Minibinder design against an ASCH domain-containing protein

This site asks a helical binder to grip a surface made largely of loops, where flexible, positively charged arginines lie among exposed backbone groups and nonpolar side chains. Any polar group the binder buries gives up water and needs a new partner. The target is an ASCH domain-containing protein from Mycobacteriales, possibly a single domain of it, and the binder has 79 residues in three helices. All structures and binding effects here are computed and would need confirming by experiment.

Target sequence: MARLMSVALTTEAVRRRQKTVTRRVGWQMLRPGDQLTLCPKVRGRRRGEPLDRIVTVDVVSVRREPLSAITTSDVTAEGFPEMTPADFIDFFCSTHHSVSSDSEITRIQWTYPRLCRQCGCTEYSACVDPLFGPCAWRRTYADNTGICTSCPDTAP

Starting binder: SFRREMREYMREAHELMREFAESDEENFEFFEEEIEDLFQDAYGDFEELGMTEEERREFESWTDEFWEEFDELEEEKRR

Modelled complex:
Amino acid sequence: MARLMSVALTTEAVRRRQKTVTRRVGWQMLRPGDQLTLCPKVRGRRRGEPLDRIVTVDVVSVRREPLSAITTSDVTAEGFPEMTPADFIDFFCSTHHSVSSDSEITRIQWTYPRLCRQCGCTEYSACVDPLFGPCAWRRTYADNTGICTSCPDTAP
Amino acid sequence: SFRREMREYMREAHELMREFAESDEENFEFFEEEIEDLFQDAYGDFEELGMTEEERREFESWTDEFWEEFDELEEEKRR
Repeated sequence: MARLMSVALTTEAVRRRQKTVTRRVGWQMLRPGDQLTLCPKVRGRRRGEPLDRIVTVDVVSVRREPLSAITTSDVTAEGFPEMTPADFIDFFCSTHHSVSSDSEITRIQWTYPRLCRQCGCTEYSACVDPLFGPCAWRRTYADNTGICTSCPDTAP
Repeated sequence: SFRREMREYMREAHELMREFAESDEENFEFFEEEIEDLFQDAYGDFEELGMTEEERREFESWTDEFWEEFDELEEEKRR
């Protein structure tokens, strides 16, 4: 079962599949091969508001490293392409209890599952047809997208 | 043990709540993320300890109460 993770400040970067790295103080039990379901917020929702699940991703790397080890490419992968590493470090430290640039944090990297170009399903959120069951891939493409069996193929 | 680890996590969570209460920062999402991260670590540790269903319900009851207190504090700060 995939663990839930809030990505409130980077929700749009996740929706655009641009965010592939996140830095957290905890999550040390996480291992490569685990799955995360990314949500705008897991908690703090209004009464009656359902949990919004954006996407389930596969964890490919988990490591402990100093916050100061962040690179320009990682800042972009975090969903903050306008920040320098120094900007990100200052921001992170200003918003986290007892964290300095030398503090060890957990760097988590993930990959996104293949996405249906037409309906937006993935292998973790397959379309379910009452007659034919869960969908599969009719076509796949090199850019990690495809067309699922529940969608019409415009080319016979 | 489950109860000892639970007490340690409860202590850490209340430290974060106190920090939030004293903070002038209005970006509440990062405090929420830190607390979520802490509770996920707790679940990981509890699963390794062989947490029972009764222990799971106890922890979740406590985290529900914790989040209610956090939400009330957040509302006070927004005013």

Each design is compared with the parent sequence, the best one so far. Changed residues always belong to the binder.

Design 1. The binder takes phenylalanine in place of Glu33, which forms a salt bridge from helix 2 to target Arg24, and alanine in place of Leu49, which has no regular target contact. Its predicted affinity holds steady, and the parent stays. Phe33 rests against target Ser6, while binder Glu32 reaches target Arg43. These gains may offset the lost salt bridge.

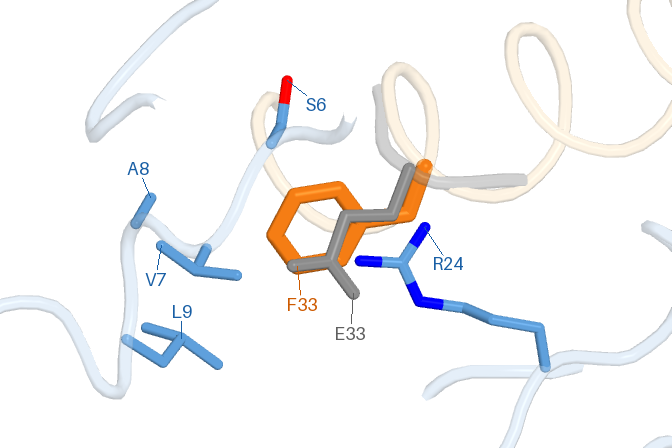
Phenylalanine in place of Glu33 near target Ser6 and Arg24, with the old side chain gray, the new one orange and target residues blue. In every panel, a dashed line is a polar contact in that particular model; the text goes by what most predictions agree on, which may be fewer bonds.

Design 2. Alanine goes in place of Leu16, a helix 1 residue with no lasting target contact. With this change, predicted binding is weaker than for the parent, which is kept. No reliable binding arrangement emerges. Contacts do not explain the loss, though a large nonpolar side chain here may support the binder's own fold.

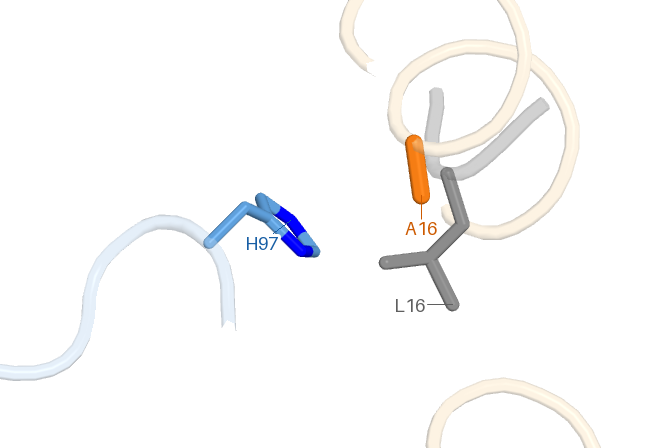
Alanine in place of Leu16, with target His97.

Design 3. Consider threonine in place of Gln40, which lies against target Trp27, and valine in place of Glu68, which grazes target Arg43. The pair leaves predicted binding about the same and is not adopted. The binder's placement is uncertain, so this says little about either position.

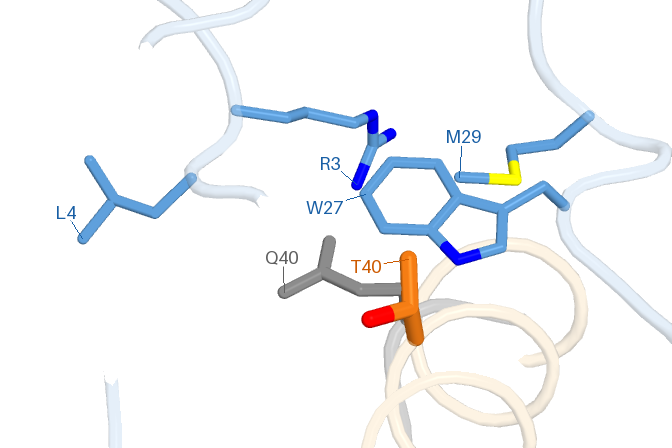
Threonine in place of Gln40, with target Leu4 and Trp27.

Design 4. This design has methionine in place of Leu16, glutamine in place of Glu19 and glutamate in place of Asp37. Leu16 makes no regular target contact, Glu19 hydrogen-bonds to target His97, and Asp37 bridges to target Arg24 and hydrogen-bonds to Trp27. The changes hurt predicted binding and are dropped. No dependable complex results. A longer side chain at 37 might misplace its carboxylate, but no change is tested alone.

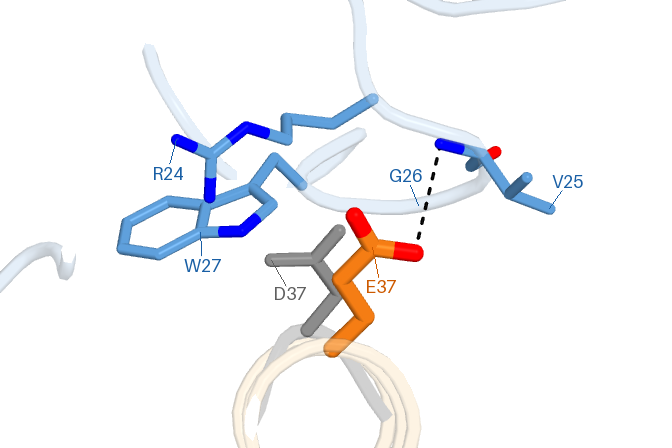
Glutamate in place of Asp37, with target Arg24 and Trp27.

Design 5. The binder receives methionine in place of Glu36, which hydrogen-bonds to target Ser6. Its predicted affinity falls, so the parent remains. The new contacts cannot be modelled with confidence. Methionine is uncharged and a poor hydrogen-bond partner, which probably suits this polar patch badly.

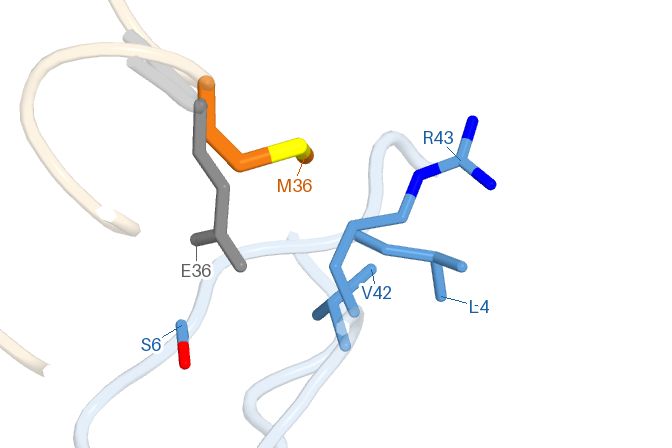
Methionine in place of Glu36, with target Ser6, Val42 and Arg43.

Design 6. Tyrosine goes in place of Glu34, which touches target His96 and His97 and hydrogen-bonds to the His97 backbone. Predicted binding is far stronger, and this becomes the parent. Tyr34 sits against target Val25 and His96, and binder Glu32 gains salt bridges to target Lys41 and Arg43. The ring probably covers nonpolar surface better than a carboxylate, and costs less to remove from water.

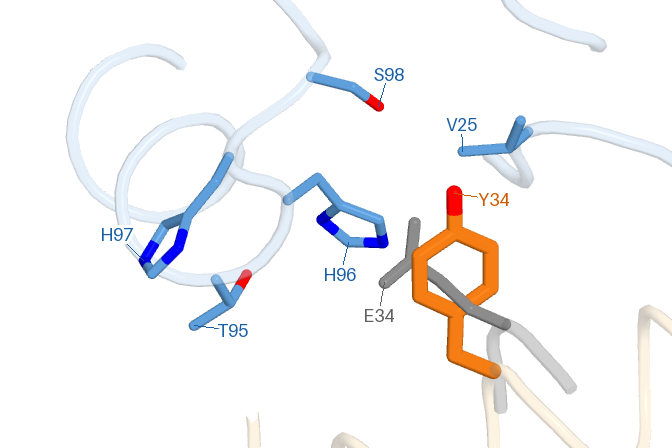
Tyrosine in place of Glu34, with target Val25, His96 and His97.

Design 7. Take alanine in place of Phe30, which leans on target Thr95, and aspartate in place of Glu36, which now hydrogen-bonds to target Ser6 and the backbone of Val42 and Arg43. Together they help predicted binding and are carried forward. Ala30 touches target Leu9 and Thr95. Asp36 lies against Ser6 and keeps the Val42 backbone bond, while binder Glu33 gains one to target Leu9. Shorter side chains may let helix 2 settle closer, though neither earns the credit alone.

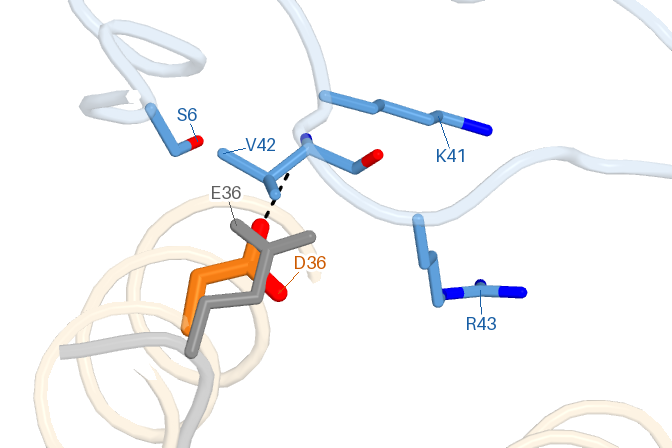
Aspartate in place of Glu36, with target Ser6, Val42 and Arg43.

Design 8. The changes are glycine in place of Glu8 and glutamate in place of Tyr43, neither of which regularly touches the target. They improve predicted binding, and both enter the parent. Binder Glu43 forms a salt bridge with target Arg43, which also gains contacts with binder Phe39, Gln40 and Thr63. Gly8 makes no steady contact. Charge pairing is the likelier explanation, but the two changes are not separated.

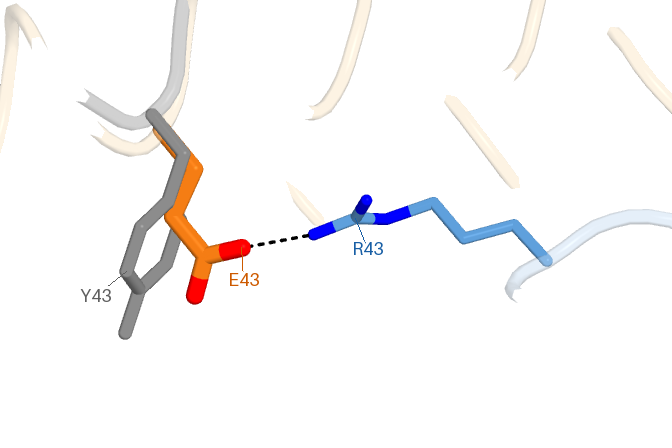
Glutamate in place of binder Tyr43, with target Arg43.

Design 9. The binder takes asparagine in place of Glu33 and histidine in place of Asp71. Glu33 bridges to target Arg24 and hydrogen-bonds to the backbone of Ala8 and Leu9, while Asp71 bridges to target Arg46. Predicted affinity falls sharply, and the parent stands. Asn33 only touches Leu9, and His71 lies against Arg46. Both salt bridges are gone, and asparagine seems too short to keep the backbone bonds or supply the packing that phenylalanine offered.

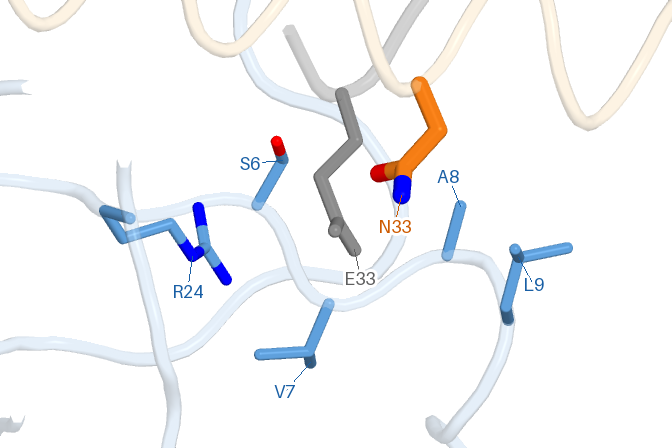
Asparagine in place of Glu33, with target Ala8, Leu9 and Arg24.

Design 10. Asparagine in place of Glu33, with its bonds to target Ala8, Leu9 and Arg24, now accompanies aspartate in place of Glu68, which brushes target Arg47. Predicted binding is far weaker than for the parent, which is retained. No trustworthy arrangement is found. Two large losses sharing Asn33 suggest that it is the main cause.

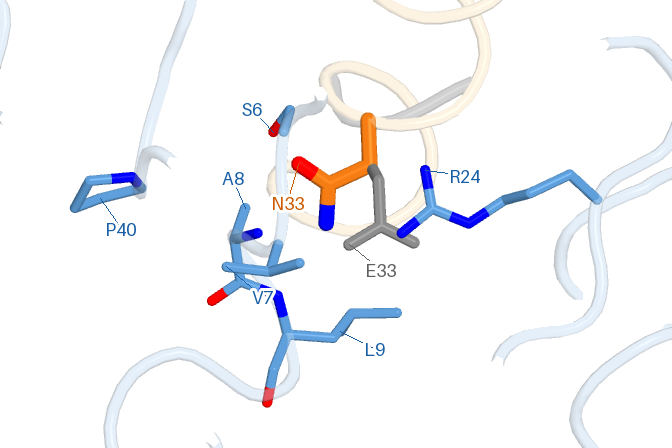
Asparagine in place of Glu33, overlaid on the earlier design's pose, with target Ala8, Leu9 and Arg24.

Design 11. Consider isoleucine in place of Leu16, histidine in place of Asp71 and aspartate in place of Glu75. Of the old residues, only Asp71 holds the target, through Arg46. The set helps predicted binding and becomes the parent. His71 lies against target Arg46 and hydrogen-bonds to the Gly44 backbone, while Asp75 takes over the salt bridge. Ile16 keeps nonpolar bulk without a steady target contact. Helix 3 may now hold this loop better, although individual contributions are unresolved.

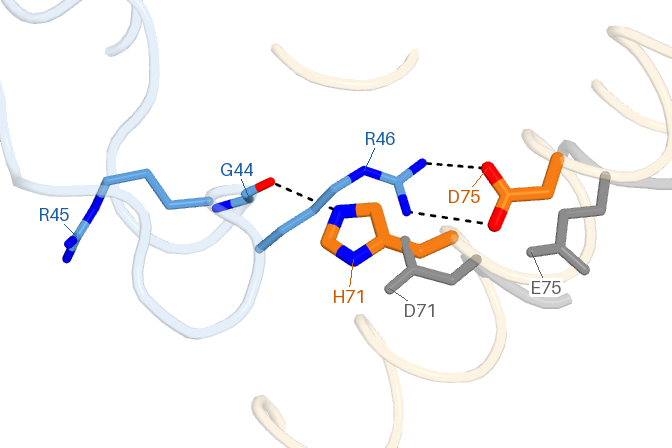
Histidine in place of Asp71 and aspartate in place of Glu75, with target Gly44 and Arg46.

Design 12. Phenylalanine goes in place of Trp67, which covers target Arg43 and Gly44. The change is neutral for predicted binding and is not kept. Phe67 touches the same residues, suggesting that the smaller ring provides enough flat surface.

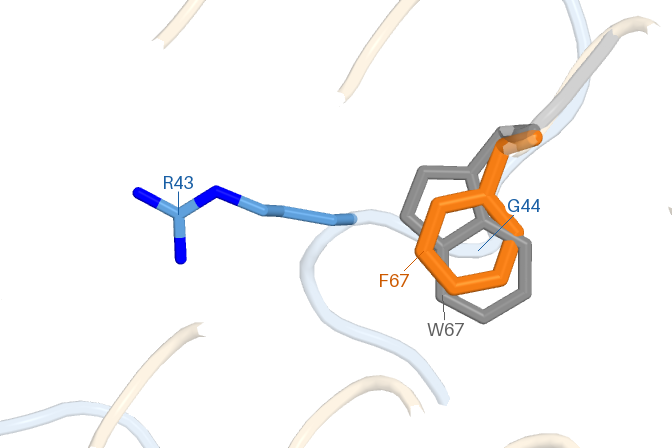
Phenylalanine in place of Trp67, with target Arg43 and Gly44.

Design 13. The binder receives leucine in place of His14 and serine in place of Asp45, both without regular target contacts. Its predicted affinity holds steady, as does the parent. Neither new side chain engages the target, which probably explains the lack of effect.

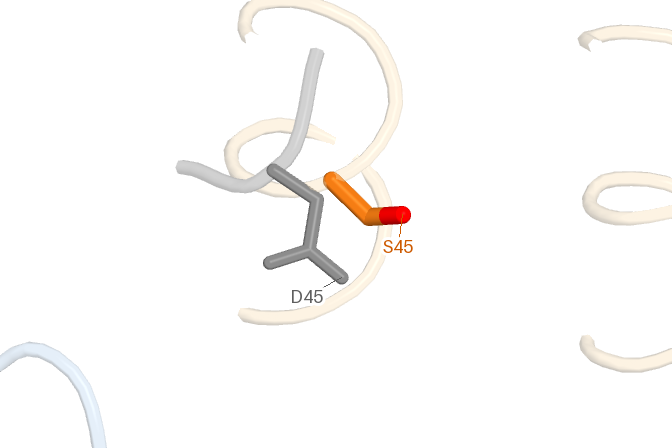
Serine in place of Asp45, with no target residue near enough to draw.

Design 14. Leucine goes in place of both Glu19, which hydrogen-bonds to the side chain and backbone of target His97, and Gln40, which bonds to the target Leu4 backbone and touches Trp27. Predicted binding is weaker, and both changes are discarded. Leu19 meets target Thr95 and His96, and Leu40 meets Val42. This packing apparently cannot repay the lost hydrogen bonds, though either change could be responsible.

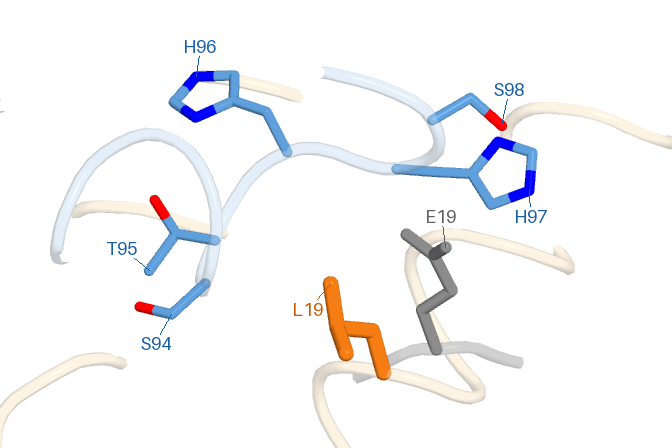
Leucine in place of Glu19, with target Thr95, His96 and His97.

Design 15. Take serine in place of Asp45 and valine in place of Leu73, neither of which holds the target. They make no clear difference to predicted binding, and the parent stays. Ser45 only skims target Met29, and Val73 has no steady contact, so both positions appear peripheral.

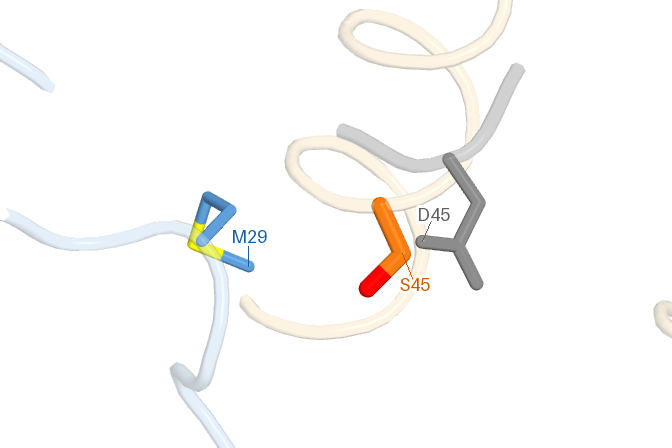
Serine in place of Asp45, with target Met29.

Design 16. Valine goes in place of Asp41, which touches target Gly26 and hydrogen-bonds to the Trp27 backbone. The change is neutral for predicted binding and is not adopted. Val41 nestles against target Trp27 and Met29, plausibly trading a hydrogen bond for nonpolar contact of similar value.

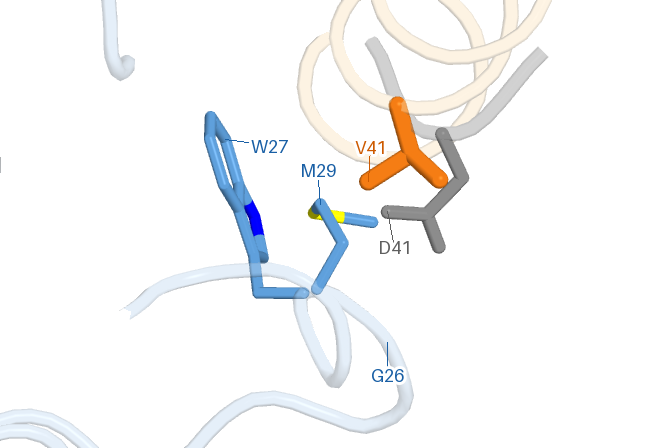
Valine in place of Asp41, with target Gly26, Trp27 and Met29.

Design 11 is the best overall, with a confidently modelled interface and far stronger predicted binding than the start. It carries Gly8, Ile16, Ala30, Tyr34, Asp36, Glu43, His71 and Asp75.

Final binder: SFRREMRGYMREAHEIMREFAESDEENFEAFEEYIDDLFQDAEGDFEELGMTEEERREFESWTDEFWEEFHELEDEKRR

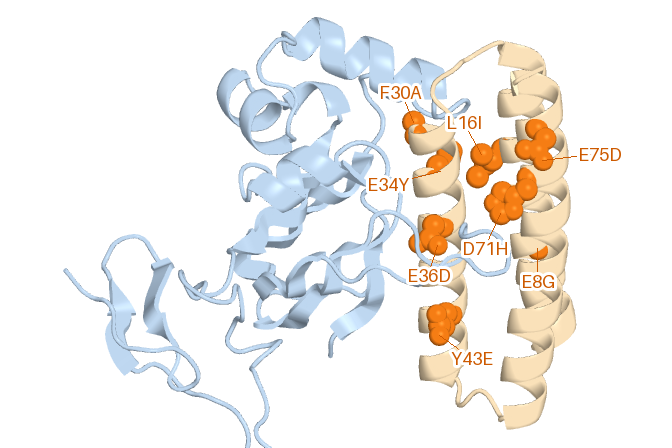
The final complex, with the target pale blue, the binder pale orange and side chains that differ from the start as orange spheres.

The predictions favor an acidic helix 2 with an aromatic residue at 34 against target Val25 and His96, the clearest single gain. Binder Glu33 and Asp37 pair with target Arg24, and also bond to the Ala8–Leu9 backbone and Trp27 respectively. Position 36 suits a carboxylate near target Ser6, and alanine suffices at 30. Polar side chains at 19 and 40 serve target His97 and the Leu4 backbone.

For the target's Arg43–Arg47 loop, the predictions favor acids such as binder Glu43 and Asp75, a tryptophan or phenylalanine at 67, and histidine at 71 with an acid nearby. Position 41 accepts aspartate or valine. The changes to avoid are asparagine at 33, methionine at 36, leucines at 19 and 40 together, and alanine at 16, where bulk seems to matter even without steady target contact.